# Fitting a minibinder to a putative tellurite resistance protein

The surface this binder covers is a stretch of helices and connecting loops, with nonpolar patches set among charged side chains. It belongs to a putative tellurite resistance protein from Caudoviricetes. The 88-residue minibinder meets it mainly through its second and third helices.

Target sequence: MFNLFKKKARNAAAEVKKFERKDLMEATVGIAVLIMWADGNAEDSERDKIAKVLANNPALAAFGPEVQSTFNRFDSLCKESGFMLAKVSIMREIQDVKGDPREMEDVLVTGLTVALADGELEEPEEKILRQVATAFGLRIDDYL

Starting binder: NKKKLKKAIKEMYKEVKKMVKKEEGGGSDSDVDFDDSDDDSDDDSDDLFLSFHEFNIQNVLNILNKGKASLRTLKILLKILEPLAKRI

The two are predicted to dock like this:
Amino acid sequence: MFNLFKKKARNAAAEVKKFERKDLMEATVGIAVLIMWADGNAEDSERDKIAKVLANNPALAAFGPEVQSTFNRFDSLCKESGFMLAKVSIMREIQDVKGDPREMEDVLVTGLTVALADGELEEPEEKILRQVATAFGLRIDDYL
Amino acid sequence: NKKKLKKAIKEMYKEVKKMVKKEEGGGSDSDVDFDDSDDDSDDDSDDLFLSFHEFNIQNVLNILNKGKASLRTLKILLKILEPLAKRI
Repeated sequence: MFNLFKKKARNAAAEVKKFERKDLMEATVGIAVLIMWADGNAEDSERDKIAKVLANNPALAAFGPEVQSTFNRFDSLCKESGFMLAKVSIMREIQDVKGDPREMEDVLVTGLTVALADGELEEPEEKILRQVATAFGLRIDDYL
Repeated sequence: NKKKLKKAIKEMYKEVKKMVKKEEGGGSDSDVDFDDSDDDSDDDSDDLFLSFHEFNIQNVLNILNKGKASLRTLKILLKILEPLAKRI
């Protein structure tokens, strides 16, 4: 009797952790898409690079094709609604990890390393990173 | 496994710090000491966060291997690497 209750409690905790991981996956994909679109445009070569970086993320491997479908959803939102409106929506998705210091740092560091991929941080990308850090209540000066 | 990652991060931090010093022409203050870890064991750790650390480290390595990182970028990488080295 009590062993079945403990097993149910463990299964519920595992479901909560799995749900929190989805928010992390979507926030991670979201910041990468915002960086990709930071100057208001996304070239196919940049799109391919960022999709590949996300697909090779071992922390997201458990989500399989959901990583690509989330990427496509956010990318399509930028194309169809325009970047400024899409940014509002994607920023909301990113903020779903707010309140978890480890997840917020992981998302922000991912955005930083994506933006630095060519050895320089461009102003539009820095602006996105500052906006995300502000939304998290983090000090961007701890990184820049 | 975790020990190897921690050692690799610390070595990478030291190498990037040398690169920054070389670019600045002989640095200034510069001693971040990694030898103050108080616990080295509790590995009830979260595999998800270890995977993110490995991912972030691979990204940093890719940036460095391109050989195009500016001084500013190198300083940002130090700020990324320092807490990772302490936390792991």

All structures and binding effects here are computed, and none is measured at the bench. Each candidate is built on the current lead, initially the starting binder, and compared with it. Edits always refer to binder positions.

## Helix 2 and the surface around target A59

Does F52W raise binding? It doesn't; predicted binding is about level, and the lead stays. In helix 2, the binder's F52 rests against target L24, T28, A59, L60 and D106. Tryptophan keeps all but L60, suggesting that this site accepts either aromatic ring.

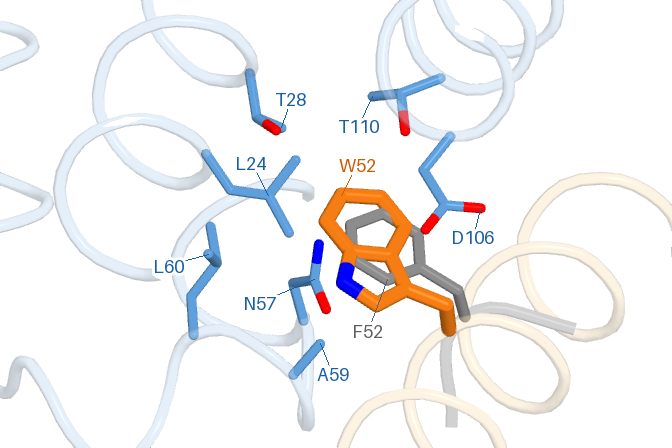
F52W near target L24, T28, A59, L60 and D106, with the old side chain in gray, the new one in orange and target residues in blue. Here and below, any dashes link polar atoms that lie close in one sampled model; the text follows the consensus of the predictions, so the two can differ.

How does L48Y/R72D/T73V compare with the current lead? It is predicted to bind far more weakly, and no reliable pose emerges. In the lead, L48 touches target R21 and A59, R72 forms a salt bridge with target E126, and T73 hydrogen-bonds to the target's G119 backbone. Aspartate could repel E126, and valine has no hydroxyl, but neither explanation is isolated.

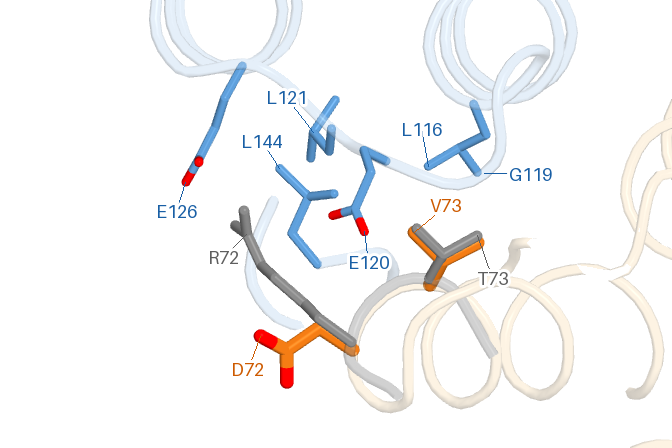
T73V and R72D near target L116, G119 and E126.

What's the verdict on L48R/S51L/F52W/E54Q? Favorable: predicted binding is stronger, and this becomes the current lead. The binder's R48 gains a salt bridge with target E103, despite lying near the positive R21. Its L51 offers more nonpolar surface than serine to target P58 and A59, which Q54 borders with a light touch on P58. F52W alone was neutral, so the gain probably involves the other edits.

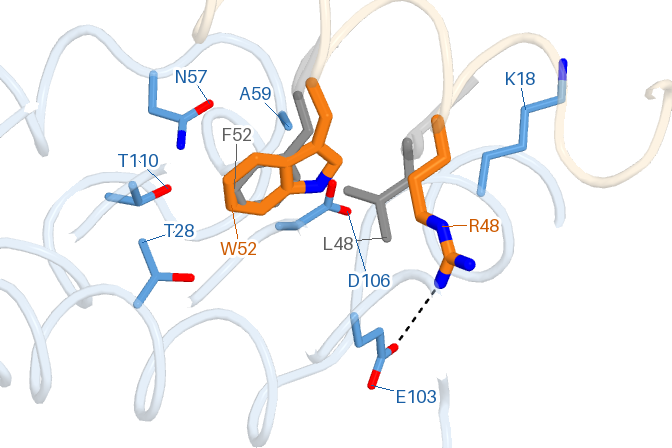
F52W and L48R near target T28, A59, E103 and D106.

Does F55N strengthen binding? No, the model expects it to weaken. The binder's F55 spreads across target V53, N57, P58 and T110, while asparagine reaches only N57. A small polar side chain apparently leaves too much of this patch uncovered.

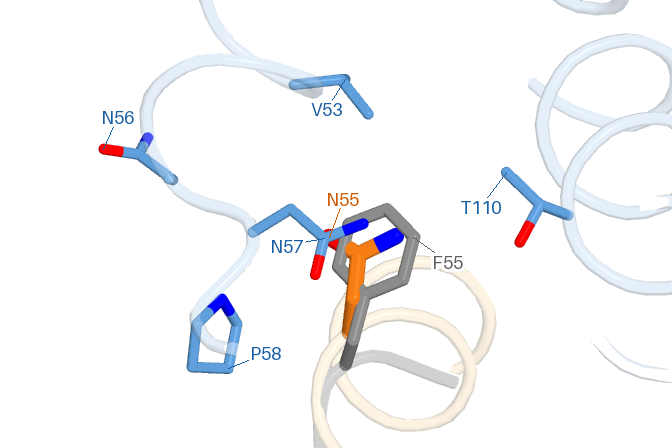
F55N near target V53, N57, P58 and T110.

## Charged contacts and the neighboring helix faces

How does R72Q bind relative to the lead? More weakly, by prediction. The binder's R72, early in helix 3, pairs with target E126, whereas neutral glutamine only brushes target L121. The lost salt bridge is the likely cost.

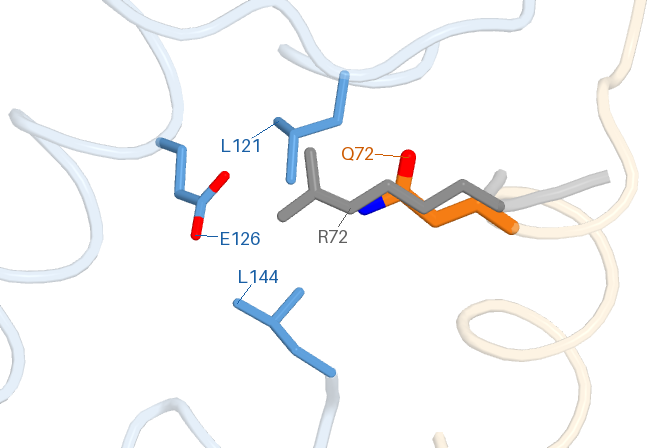
R72Q near target L121 and E126.

Where does S30E/K66A/L84Y land? On the unfavorable side, with weaker predicted binding. Alanine gives up the helix 2 lysine's salt bridge to target D118 and its hydrogen bond to the A117 backbone. The binder's Y84 grazes target E105, D106 and V109, and loop position 30 stays out of contact. K66A is the natural suspect, though it is not tested alone.

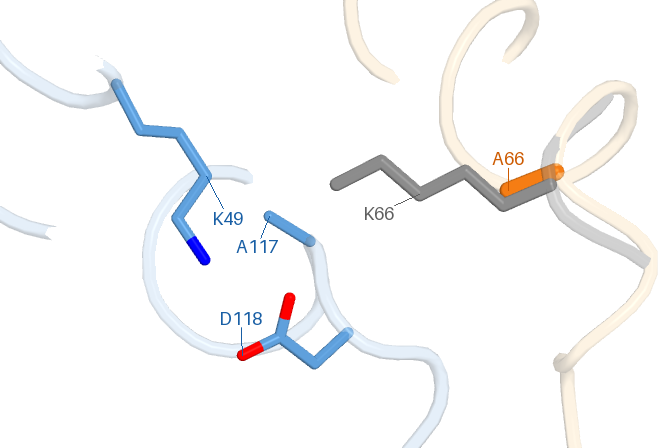
K66A near target K49, A117 and D118.

Does F55N/N56F/L84Y improve binding? It doesn't; predicted binding falls steeply. The binder's N55 loses target V53 and T110, its F56 adds target T113 to the existing V109 contact, and Y84 again makes only glancing contact. The drop exceeds that of F55N alone, for reasons the contacts leave unclear.

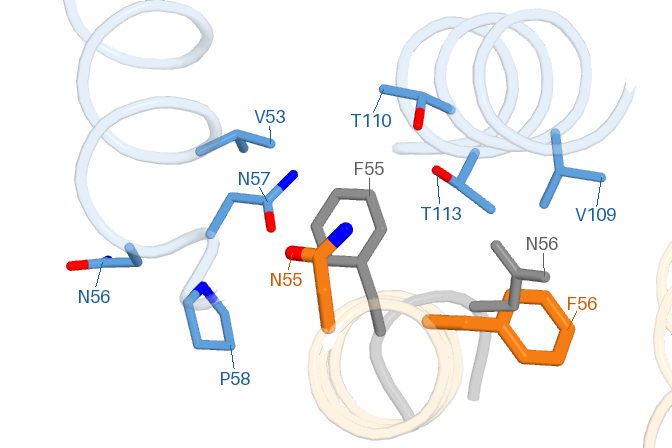
F55N and N56F near target V53, P58, V109, T110 and T113.

How does R72E measure up? It is expected to bind far more weakly than the lead. The salt bridge to target E126 disappears, and glutamate finds no lasting partner. Reversing the charge costs more than neutralizing it, which fits repulsion from this acidic part of the target.

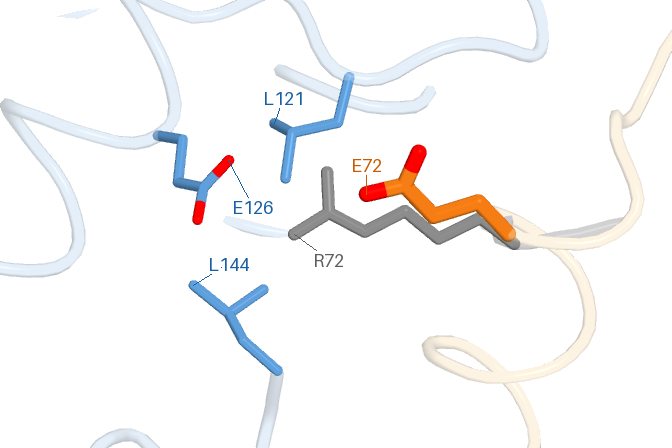
R72E near target L121 and E126.

What's the call on R48M/L51F/A69L/R72Q? Strongly unfavorable in the prediction. The binder loses its salt bridges to target E103 and E126, with M48 turning to target K17. Its F51 still covers target P58 and A59, but the pose shifts, and the loop carrying L69 loses its backbone hydrogen bond to target G119. R72Q, costly by itself, probably explains part of this.

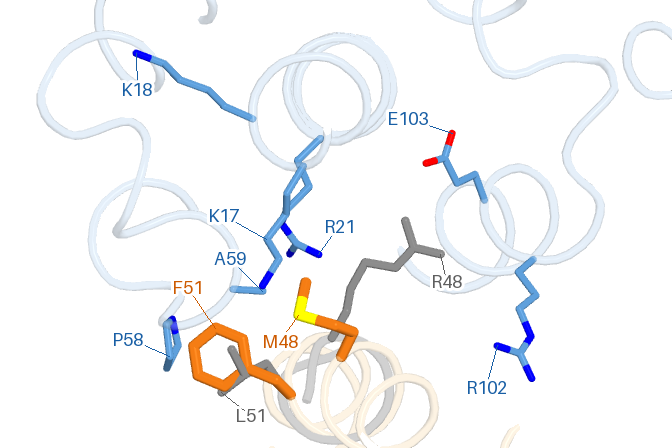
L51F and R48M near target K17, P58, A59 and E103.

Does F49G/I76L/R87Y tighten binding? No, predicted binding is far weaker, and the model cannot place the binder with confidence. In the lead, F49 lies against target R102 and I76 against target L116 and L144, while R87 has no stable partner. Glycine removes a ring and may loosen helix 2, but the cause remains uncertain.

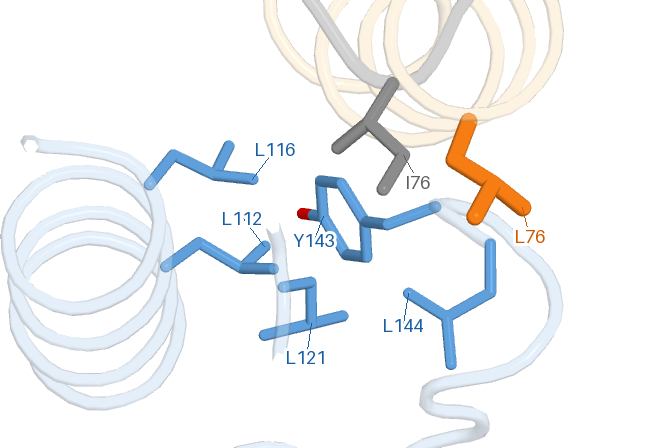
I76L near target L112, L116 and L144, with the variant laid onto the earlier design's pose.

## The start of helix 2

How does R48I/F49S/F55N/L84H fare against the lead? It is modelled to bind more weakly. The binder's I48 and S49 lose touch with target E103 and R102, respectively, N55 retains only target N57, and H84 makes no lasting contact. F55N alone also produces a loss, so the other edits' share is unknown.

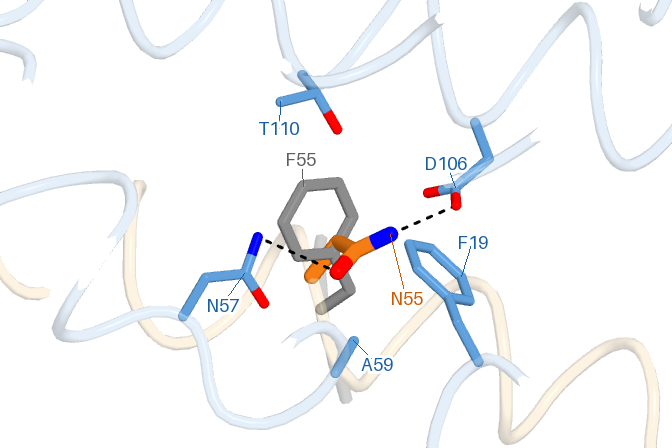
F55N near target N57, A59 and T110, with the old binder laid onto the new pose.

What's the verdict on K17I/D44G/W52F? Unfavorable: weaker predicted binding. Binder positions 17, in helix 1, and 44, in a loop, have no persistent target contact before or after. Phenylalanine at 52 gives up target T28, and the binder's R48 loses its bridge to target E103. Since the two rings were about equal earlier, W52F cannot simply take the blame.

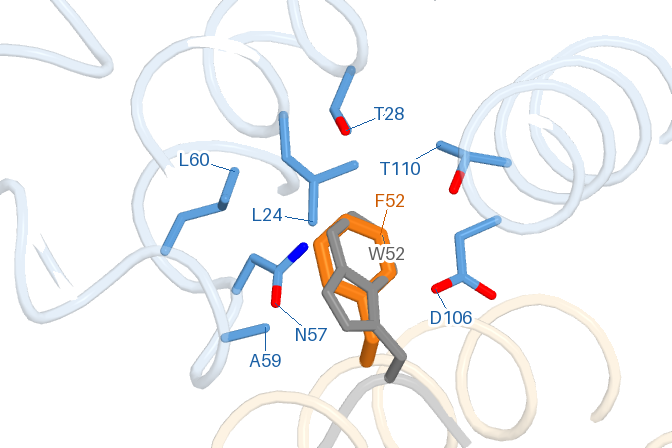
W52F near target L24, T28, A59 and D106.

Does R48G/L51S/Q54F raise binding? It doesn't; the predicted drop is large. The binder's G48 cannot bridge to target E103, S51 leaves target P58 and A59 for K17, and F54 only skims target V16. The pose shifts, with the binder's W52 losing target T28 and A59. Positions 48 and 51 may together help seat this end of the helix.

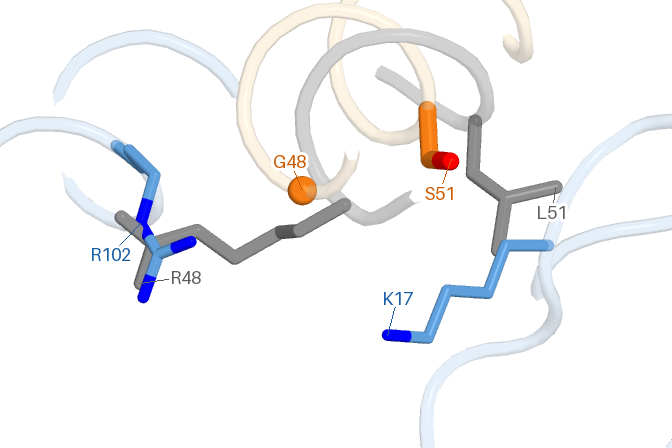
R48G and L51S near target K17 and R102, with the old binder laid onto the new pose.

## The target's E105 helix and G119 loop

How does A8M/S45D/P83I compare? It is predicted to bind more tightly and becomes the current lead. In helix 3, I83 reaches target E105 and Y143, where proline had no stable contact. Removing proline may also steady the helix. The binder's D45 brushes target R102 and M8 stays off the interface, so P83I is a plausible but unproven source of the gain.

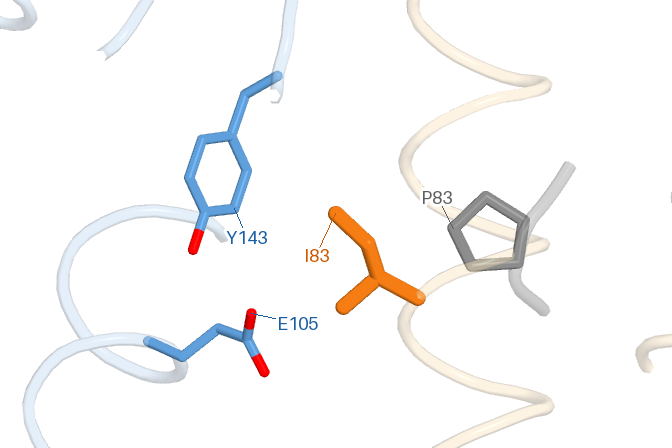
P83I near target E105 and Y143.

What's the verdict on N56F? Favorable: predicted binding strengthens, and the edit joins the lead. The binder's asparagine in helix 2 touches only target V109, while phenylalanine spans D106, V109 and T110. The ring probably buries more of this helix face. The same edit appeared in a failed combination with F55N and L84Y, a reminder that a group's outcome need not apply to each member.

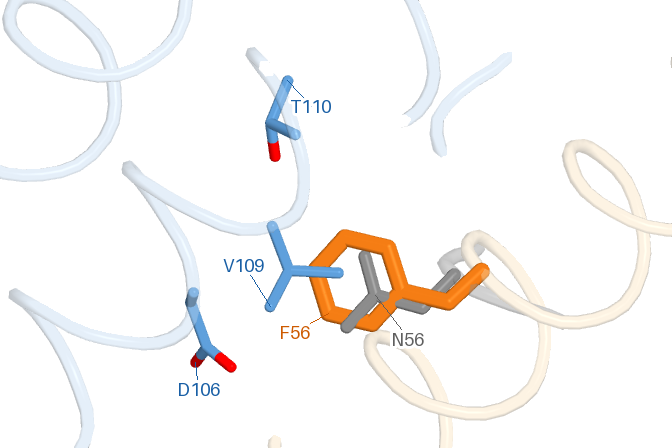
N56F near target D106, V109 and T110.

Does N59D/K66E/S70Y/R87K improve binding? No, it is predicted to lower it sharply, and the pose shifts. The binder's D59 loses the hydrogen bond to target T113, E66 loses target A117 and D118, and Y70 trades hydrogen bonds with target G119 for contact with E120. Its K87 preserves the salt bridges to target E105 and D106, which points suspicion toward the other edits.

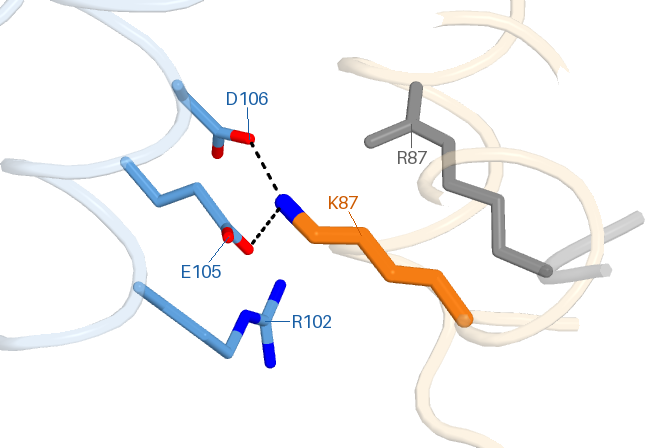
R87K near target R102, E105 and D106.

How does S70Q/R72F/R87E bind next to the lead? Far more weakly, the model predicts. The binder's Q70 hydrogen-bonds to the target's L121 backbone in place of G119, and F72 swaps the E126 salt bridge for packing that includes target L121, L129 and I140. Its E87 pairs with target R102 but sits near the negative E105. The pose shifts and W52 leaves target L24 and T28, so the new contacts seem a poor exchange.

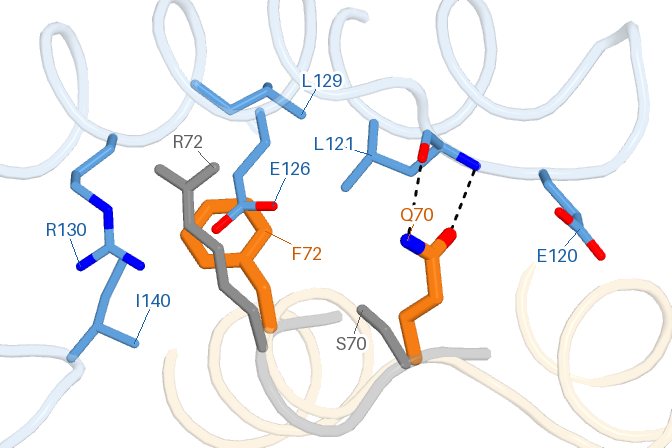
R72F and S70Q near target L121, E126, L129 and I140, with the old binder laid onto the new pose.

## What this target wants

The best design carries A8M/S45D/L48R/S51L/F52W/E54Q/N56F/P83I. It is predicted to bind far more strongly than the start, with a confidently modelled interface.

Final binder: NKKKLKKMIKEMYKEVKKMVKKEEGGGSDSDVDFDDSDDDSDDDDDDRFLLWHQFFIQNVLNILNKGKASLRTLKILLKILEILAKRI

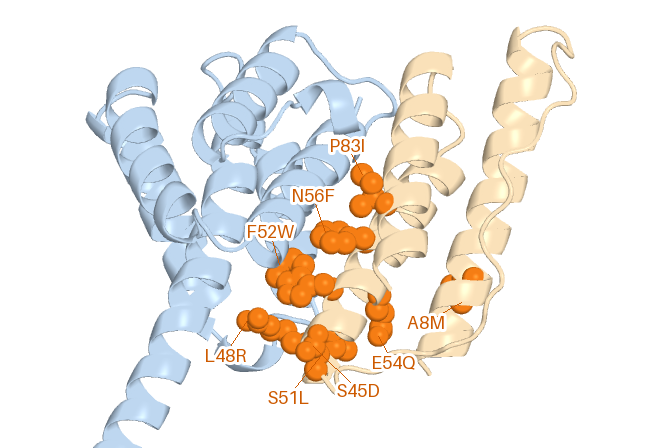
The whole final complex, with the target in pale blue, the binder in pale orange and side chains that differ from the start as orange spheres.

The predictions favor an aromatic face on binder helix 2: either ring tested at 52, near target L24 and A59, phenylalanine at 55 over target V53 and P58, and phenylalanine at 56 against target V109 and T110. Single edits support each choice. The binder's L51 and I83 extend the nonpolar cover, though both arrived with other edits, and its I63, I76 and I80 cover target L112 and L116.

Around that core, the models favor positive side chains facing the target's acids. The clearest case is binder R72 with target E126. Grouped edits also support R48 with target E103, K66 with target D118, and arginine or lysine at 87 with target E105 and D106. The binder's N59 supplies a hydrogen bond to target T113, and its S70 and T73 bond to the target's G119 backbone.

The predictions argue against a small polar residue at 55, against losing or especially reversing the charge at 72, and against combinations that unseat helix 2 or pull the binder away from the target's G119 loop.